Biochemist: The target is the chaperone modulatory protein CbpM from Betaproteobacteria: MSRTPSTVVCEAVELIEGDALSVEQLARLCGVAPQWVLARVRDELLSATWRGGVCTFSATTVWRAQQMAAIERQFDADPALAALVADLSEELQRLRAELAYCRARGL

The starting nanobody, numbered sequentially along its chain, is: QVQLQESGGGLVQAGGSLRLSCKASGITFRRYPFTWYRQAPGKERELVALITDGGTDATVDSVKGRFTISRDNVQNTVYLEMNNLKPEDTAVYYCNANDPYYGLDYWGQGTQVTVSS

Predicted structure:
């Protein structure tokens, strides 16, 4: 994992188009400290968009982070395990979409 | 079976207000987080506001202080209160319910908001 160049600059936020939630907003929505969020971004378990040294987050990342935080809390799971569960849930969503497509075609 | 139906859009003068509603049926409403997105012609769809199943909300900076998202778990409805509207708020507004844990993603058909100068 690379040292993200922007971990030292996620302090001042000017939101520019696209992913538009701040670290603080994500942390509040998940019931975690901002440090939790930044650590998961550093470890590449959550995705962020970097604009002018500011990291921002999509709604999809909020829901992933909520799931990860809940798994870590409820099962005392380490972050990698929580991320694996989130990955599997996202794959399930993709497969359900593919299945729905196949069923619409009469297969 | 699952429906998200937006309403409350329309034409309004700059500085005016609108309240959008998103009525949900066919889901266990209380368990879903909801998001409002908007899309102006020729632009990508963008996030506006979101609210968790527990009622914690957030809005993007471009609408902070002007827009408020809320939910009514009795009426199975999500709201977007829009105040001090500007022409750049002109867009189709979409309601979304997403539960990544079960891989579920539902969208409404959108409601047009047009802000004249």
């Amino acid at each position: 994992m690379s040292r993200t160049p922007s971990t030292v600059v996620c302090e001042a936020v000017e939101l520019i188009e696209g992913d538009a939630l701040s670290v603080e907003q994500l942390a509040r929505l998940c019931g975690v400290a901002p440090q939790w969020v930044l650590a998961r971004v550093r470890d590449e378990l959550l995705s962020a968009t970097w604009r002018g040294g500011v990291c921002t987050f999509s709604a999809t990342t909020v829901w992933r982070a909520q799931q990860m935080a809940a798994i870590e809390r409820q099962f005392d799971a380490d972050p990698a395990l929580a991320a694996l569960v989130a990955d599997l849930s996202e794959e399930l969503q993709r497969l359900r979409a593919e299945l729905a497509y196949c069923r619409a075609r009469g297969l | 079976q699952v429906q998200l139906q937006e309403s409350g859009g329309g034409l309004v003068q700059a500085g005016g207000s609108l309240r959008l509603s998103c009525k949900a049926s066919g889901i266990t409403f209380r368990r879903y987080p909801f998001t409002w997105y908007r899309q102006a012609p020729g632009k990508e769809r963008e996030l506006v506001a979101l609210i968790t199943d527990g009622g914690t909300d957030a809005t993007v900076d471009s609408v902070k202080g002007r827009f408020t998202i809320s939910r009514d778990n009795v009426q199975n409805t999500v709201y977007l209160e829009m105040n001090n509207l500007k022409p750049e708020d002109t867009a189709v507004y979409y309601c979304n319910a997403n539960d990544p844990y079960y891989g579920l993603d539902y969208w409404g058909q959108g409601t047009q908001v047009t802000v004249s100068s």

Structural biologist: Every structure and outcome here is a computed prediction rather than a measurement.

Biochemist: Does the nanobody's P33N/N98H/Y101F mutant bind more tightly than the starting design?

Structural biologist: Yes, it is predicted to, and it becomes the parent. In CDR1, N33 keeps proline's packing against target W63, and its amide adds a hydrogen bond to target Q66. In CDR3, H98 also rests on W63, as asparagine did. The new bond may outweigh several costs: F101 loses tyrosine's contact with target Q67, binder P100 leaves W63, binder Y102 loses its backbone bond to target R96, and binder E44 approaches the like-charged target E17. No single substitution can take the credit.

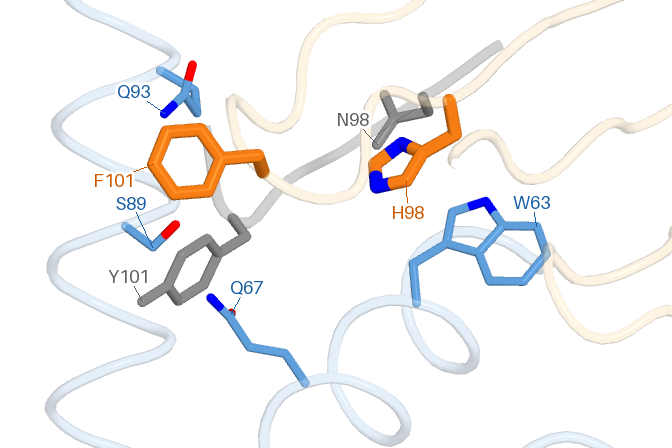
Y101F and N98H with target W63, Q67, S89 and Q93, showing old side chains in gray, new ones in orange and target residues in blue. These views use one predicted model apiece and draw its polar contacts as dashes; the text counts only contacts that most of the models share.

Biochemist: Is binding lower or higher after G54R/F101Y/Y102E?

Structural biologist: Lower, by prediction, so the parent stays. Position 54 in CDR2 makes no lasting contact as glycine or arginine, and Y101 only grazes target Q67. E102 forms a salt bridge with target R96, which tyrosine merely brushed. That looks attractive, so the contacts don't explain the decline.

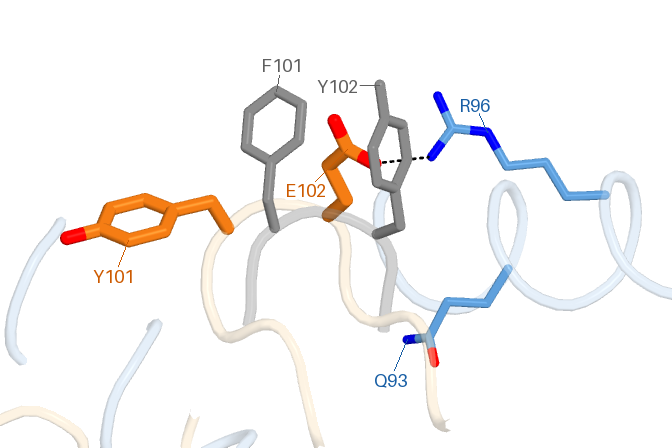
Y102E and F101Y with target Q93 and R96.

Biochemist: Does A58R strengthen or weaken the complex?

Structural biologist: It greatly weakens the modelled complex. A58 in CDR2 nestles against target Q25 and L29, whereas the mutant has no reliable placement on the target. A long, charged side chain probably cannot fit where a methyl group sits.

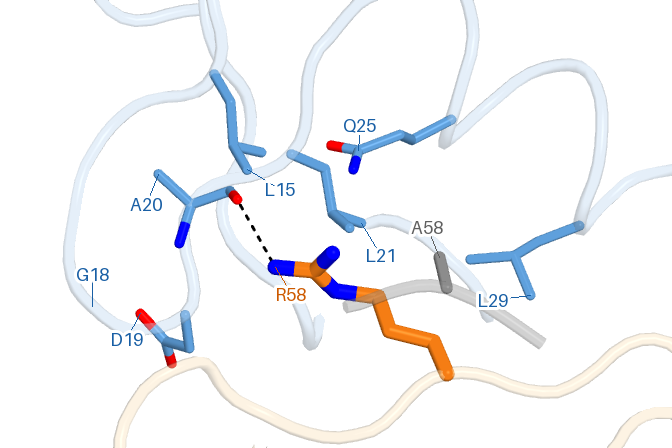
A58R with target L15, G18, D19, A20, L21, Q25 and L29.

Biochemist: Does D57E improve binding, or is it a liability?

Structural biologist: Neither; it is predicted to be about neutral, and the parent keeps D57. Both residues hydrogen-bond to target R28 through their backbone, which probably explains why a longer side chain matters so little.

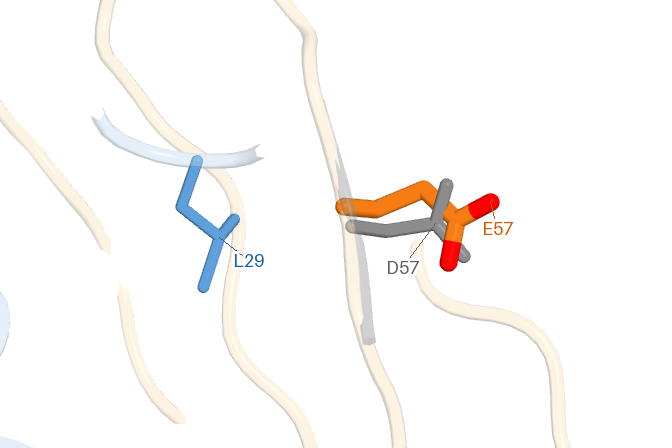
D57E with target L29.

Biochemist: Does N33D/F101E/G103A hurt binding?

Structural biologist: Yes, predicted binding suffers badly, and no credible complex emerges. In the parent, N33 engages target W63 and Q66, F101 has no stable contact, and G103 skims target Q93. Aspartate removes the amide's hydrogen-bond donor and may put a charge against a tryptophan ring, though either CDR3 substitution could also be responsible.

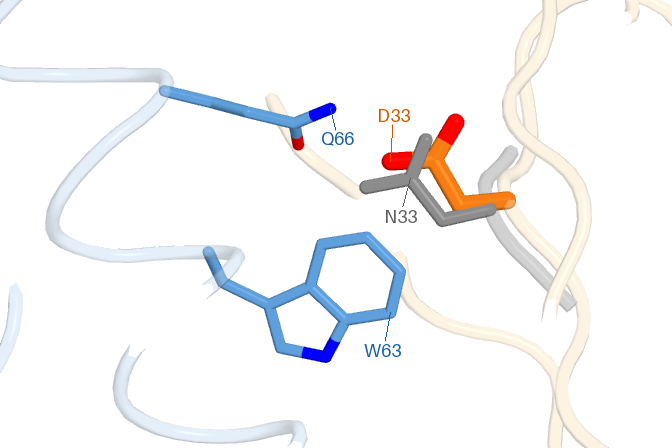
N33D with target W63 and Q66.

Biochemist: Should I prioritize D53N/P100G/Y102R when choosing which binders to make?

Structural biologist: Yes; predicted binding rises, and this becomes the parent. In CDR2, N53 hydrogen-bonds to target Q66, which aspartate only brushed. G100 makes a backbone bond to target S89, where proline had no lasting contact, and R102 turns a glancing contact with target R96 into a backbone bond. Binder F101 now packs against target Q67 and I71, and binder L104 against R96. Replacing rigid proline may let CDR3 settle onto these helices, but the contributions can't be separated.

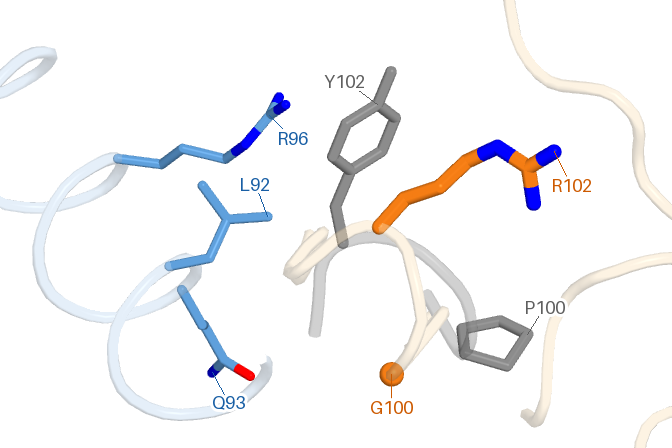
Y102R and P100G with target L92, Q93 and R96.

Biochemist: Does the T56I/F101Y/R102L mutant bind more tightly than this parent?

Structural biologist: No; predicted binding is weaker. I56 in CDR2 lies against target R28 and L29 just as threonine does. The losses are in CDR3: Y101 leaves target Q67 and I71, and L102 only skims target R96. Binder G100 also loses its bond to target S89, and binder D105 its contact with target Q93, suggesting a less well seated loop.

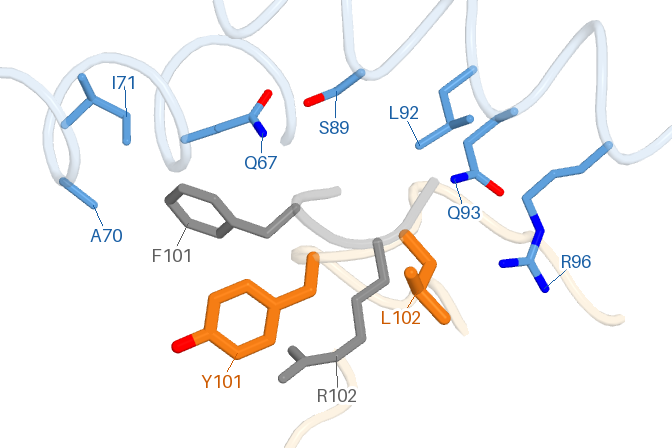
F101Y and R102L with target Q67, A70, I71, S89, L92, Q93 and R96.

Biochemist: Is binding lower or higher after T52Y/T56F/R102F?

Structural biologist: Much lower in the prediction, which gives no trustworthy binding geometry. The parent's T52 fits against target L29 and W63, T56 against target R28 and L29, and R102 bonds to target R96. Aromatic rings in place of the small threonines may crowd CDR2, although the substitution at 102 could contribute.

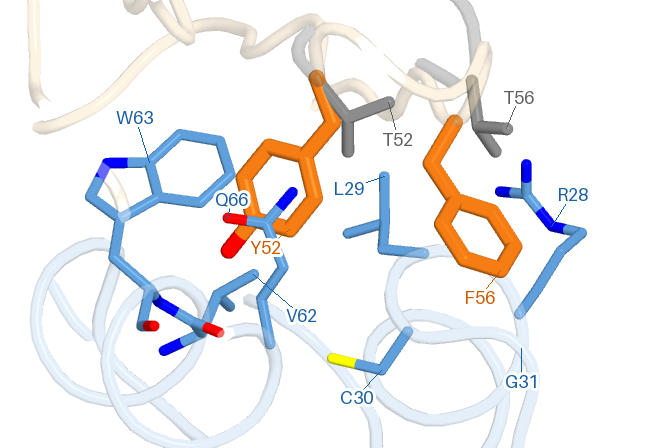
T52Y and T56F laid onto the parent's pose, with target R28, L29, C30, G31, V62, W63 and Q66.

Biochemist: Does A58S strengthen or weaken the complex?

Structural biologist: It is predicted to weaken it sharply. Serine keeps alanine's packing on target L29 and adds hydrogen bonds to target Q25 and R28, while binder D105 gains one to target Q93. Yet binder G100 loses target S89, and binder F101 loses target Q67 and I71. The hydroxyl may disturb a close fit enough to unseat CDR3. Together with the arginine result, this suggests that 58 should stay small and nonpolar.

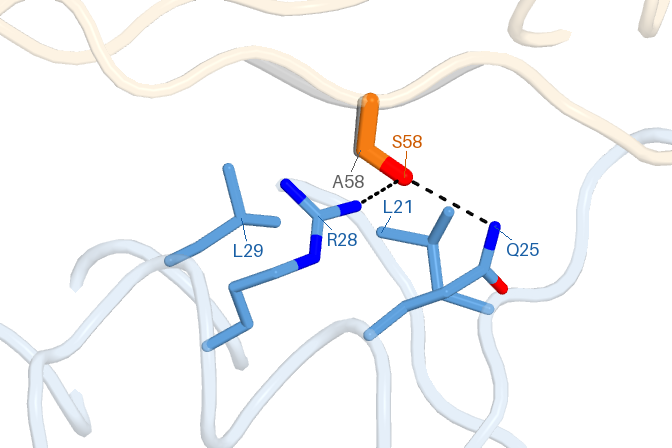
A58S with target L21, Q25, R28 and L29.

Biochemist: Does N33Y/H98N/F101Y improve binding, or is it a liability?

Structural biologist: It's a major predicted liability, leaving the docking uncertain. The parent's N33 and H98 both lean on target W63, N33 bonds to target Q66, and F101 covers target Q67 and I71. The starting design accommodates both N98 and Y101, so I suspect the bulk of Y33, without being able to isolate it.

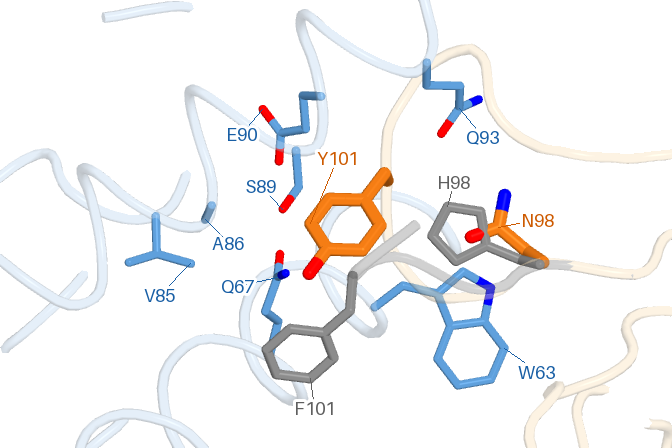
F101Y and H98N laid onto the parent's pose, with target W63, Q67, V85, A86, S89, E90 and Q93.

Biochemist: Does F34W/T56R/D105G hurt binding?

Structural biologist: Yes, severely, according to the prediction. W34 in CDR1 loses phenylalanine's faint contact with target W63, and G105 loses aspartate's with target Q93. R56 stays on target L29 and hydrogen-bonds to the backbone of target R28. Binder E44 picks up target I16, and binder G100 bonds to target Q67. However, binder L50 leaves target L21 and A59, and binder T52 leaves W63. The new contacts seem a poor exchange for that hydrophobic packing.

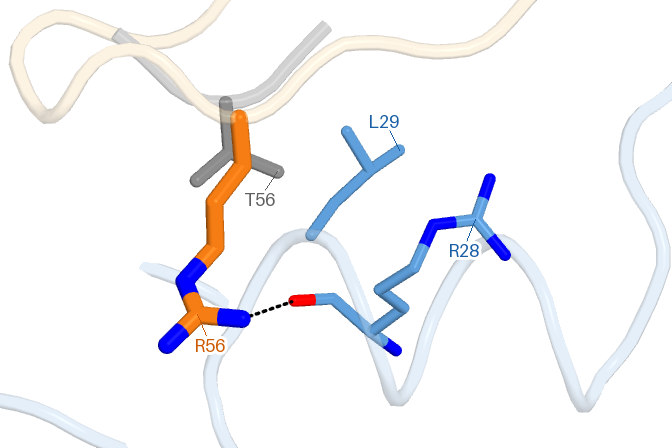
T56R with target R28 and L29.

Biochemist: Should I prioritize N33D/L50F/D105P?

Structural biologist: No; predicted binding falls steeply, with no dependable arrangement of the partners. The parent's L50 in CDR2 fits among target L21, L29, A59 and W63, where a rigid ring may be too large. D33 again removes the amide that bonds to target Q66, and proline could distort CDR3 where D105 meets target Q93. Any of these might be responsible.

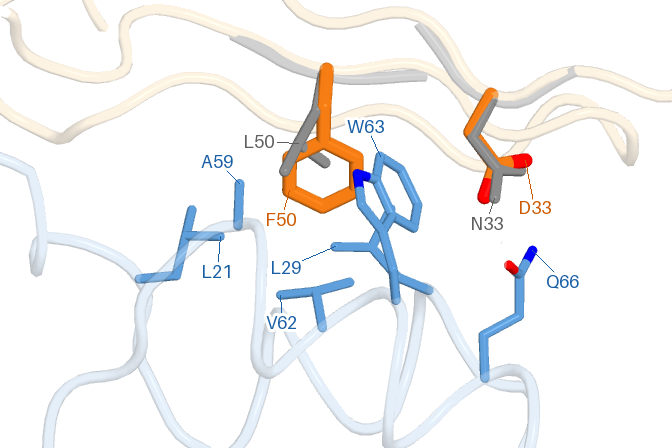
L50F and N33D laid onto the parent's pose, with target L21, L29, A59, V62, W63 and Q66.

Biochemist: Does the F34P/G100L/D105E mutant bind more tightly than the parent?

Structural biologist: No; it is expected to bind far more weakly, and its position on the target is unresolved. F34 only grazes target W63, but proline there could disrupt the nanobody's own strand. Leucine may obstruct G100's close backbone approach to target S89, while glutamate lengthens the side chain that meets target Q93. These remain possibilities.

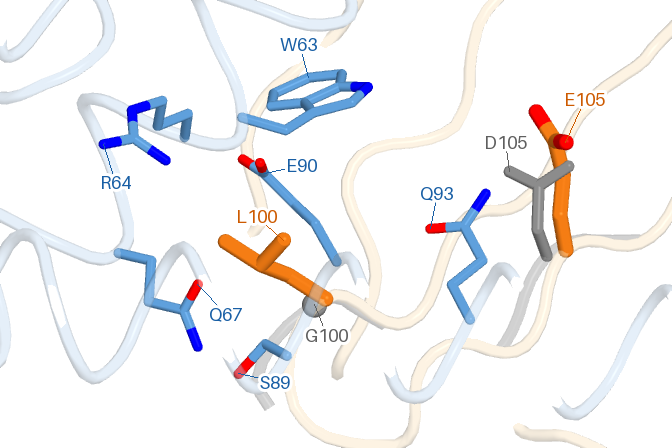
G100L and D105E laid onto the parent's pose, with target W63, R64, Q67, S89, E90 and Q93.

Biochemist: Is binding lower or higher after T52P/G103R/L104H?

Structural biologist: Far lower in the model, and the nanobody shifts on the target. P52 retains threonine's contacts with target L29 and W63 and reaches target Q66, but binder N33 and N53 lose their hydrogen bonds to Q66. R103 brushes only target Q93, where glycine also skimmed S89, L92 and R96, and H104 gives up leucine's packing on R96. Framework L47 leaves target A59 too. Altered loop shapes may be displacing the whole interface.

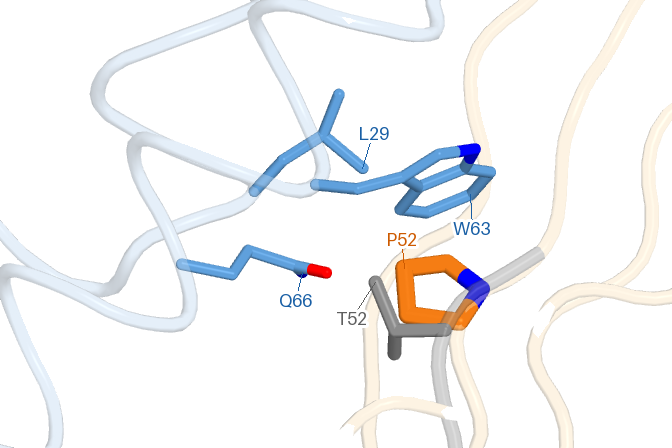
T52P with target L29, W63 and Q66.

Biochemist: Does N33R/G100L/F101V strengthen or weaken the complex?

Structural biologist: It weakens the predicted complex drastically, and no convincing fit is found. Arginine may be too long for N33's place beside target W63 and Q66. Leucine again adds bulk where G100 bonds to target S89, and valine may not span target Q67 and I71 as F101 does.

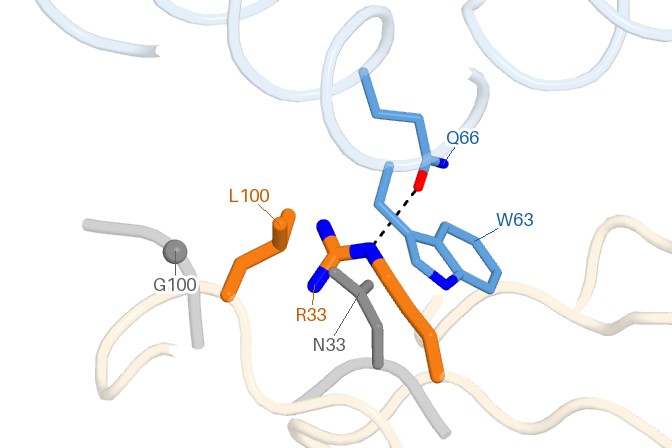
G100L and N33R with target W63 and Q66.

Biochemist: Does T52I/F101L/R102D improve binding, or is it a liability?

Structural biologist: It's a large liability in the prediction. I52 keeps target L29 but loses W63, L101 fails to hold target Q67 and I71, and D102 loses the backbone bond to target R96. Binder N53, G100 and L104 also lose their respective partners, target Q66, S89 and R96. As with the earlier glutamate, an acid at 102 facing R96 fails to deliver a gain, though both come with other substitutions.

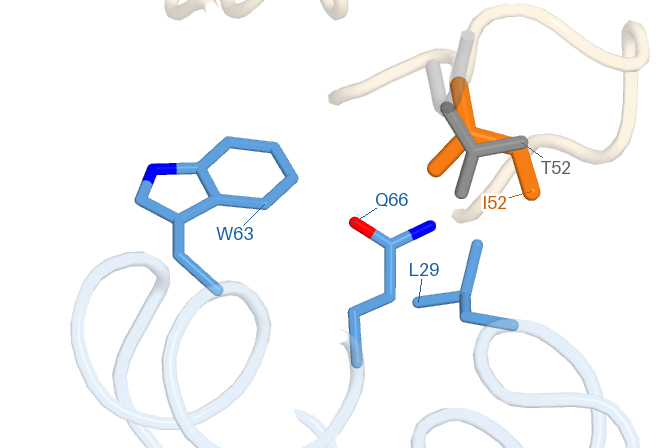
T52I with target L29, W63 and Q66.

Biochemist: Does F101Y alone hurt binding?

Structural biologist: Yes, it lowers predicted binding. One added hydroxyl costs the ring its packing against target Q67 and I71. Binder G100 loses target S89, binder D105 loses target Q93, and binder L47 loses target A59. The site beside I71 seems to prefer a wholly nonpolar ring, consistent with every mutant that restores this tyrosine faring worse.

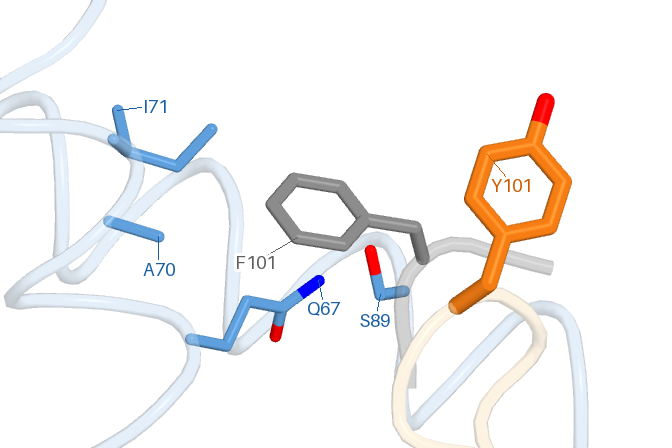
F101Y with target Q67, A70, I71 and S89.

Biochemist: Should I prioritize T35L?

Structural biologist: No; predicted binding drops heavily, and the complex can't be modelled with confidence. T35 in CDR1 makes only light contact with target A59 and W63. That may look like room to fill, but leucine probably crowds either the interface or neighboring binder side chains.

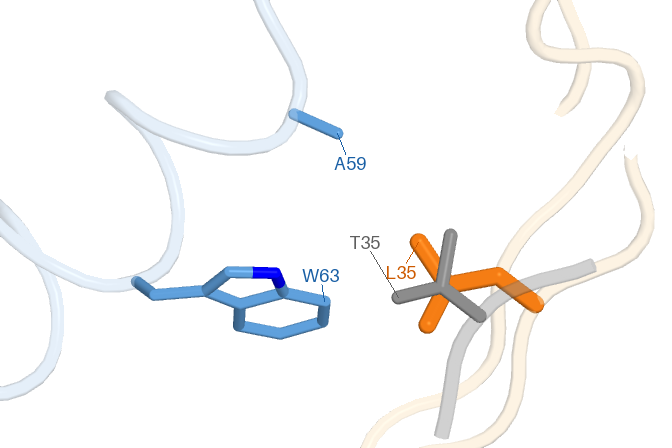
T35L with target A59 and W63.

Biochemist: Does the Y32F mutant bind more tightly than the parent?

Structural biologist: Yes, it is predicted to, and it is carried forward. Neither ring at this CDR1 position makes a lasting target contact, and the only gain is framework L47 packing against target D19. The contacts don't really explain the improvement; an indirect effect on loop shape is possible.

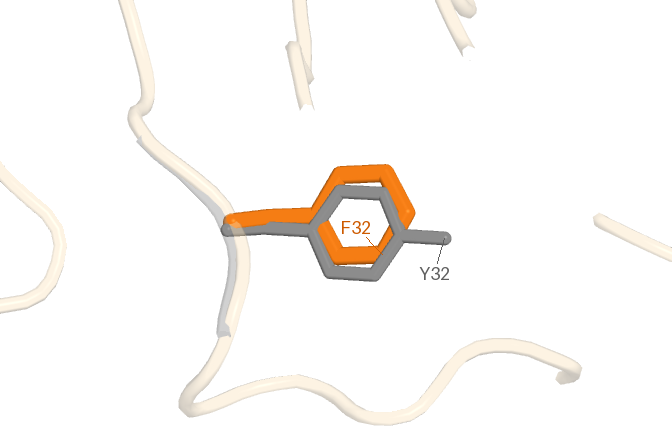
Y32F, with no target residue close enough to be drawn.

Biochemist: Which design is best overall?

Structural biologist: That one, which carries Y32F/P33N/D53N/N98H/P100G/Y101F/Y102R and has a confidently modelled interface, with predicted binding far better than at the start: QVQLQESGGGLVQAGGSLRLSCKASGITFRRFNFTWYRQAPGKERELVALITNGGTDATVDSVKGRFTISRDNVQNTVYLEMNNLKPEDTAVYYCNAHDGFRGLDYWGQGTQVTVSS

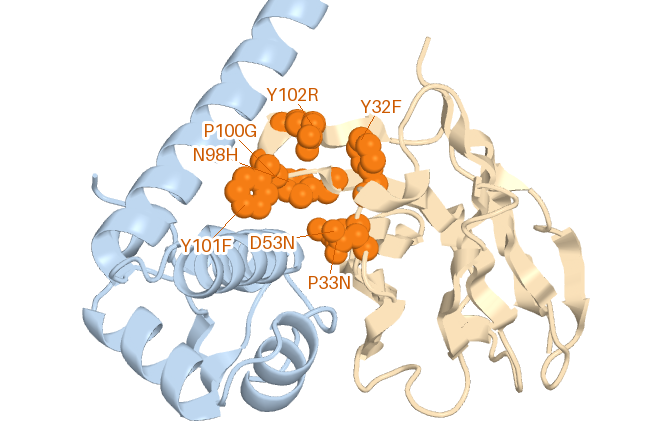
The whole final complex, with the target pale blue, the binder pale orange and side chains that differ from the start as orange spheres.

Biochemist: What does this target want from a binder?

Structural biologist: The predictions favor a close fit over the hydrophobic patch of target L21, L29, A59 and W63. Binder L47 and L50 supply aliphatic packing there, with compact T52, T56 and A58 alongside and H98 against W63. Around it, the amides of binder N33 and N53 bond to target Q66, and the backbones of binder D57 and T59 to target R28 and Q25.

In CDR3, they favor glycine at 100 and arginine at 102, bonding through their backbones to target S89 and R96, with phenylalanine at 101 against target Q67 and I71. Binder L104 and D105 rest on target R96 and Q93. Phenylalanine is also preferred at binder position 32, for unclear reasons.

The clearest things to avoid in the binder are leucine at 35, serine or arginine at 58, and tyrosine at 101. Bulk or charge at 33, larger residues at 50 or 52, and leucine at 100 look risky, though they appear only in combinations. An extra hydrogen bond or salt bridge is no guarantee of better predicted binding, especially when existing packing is lost.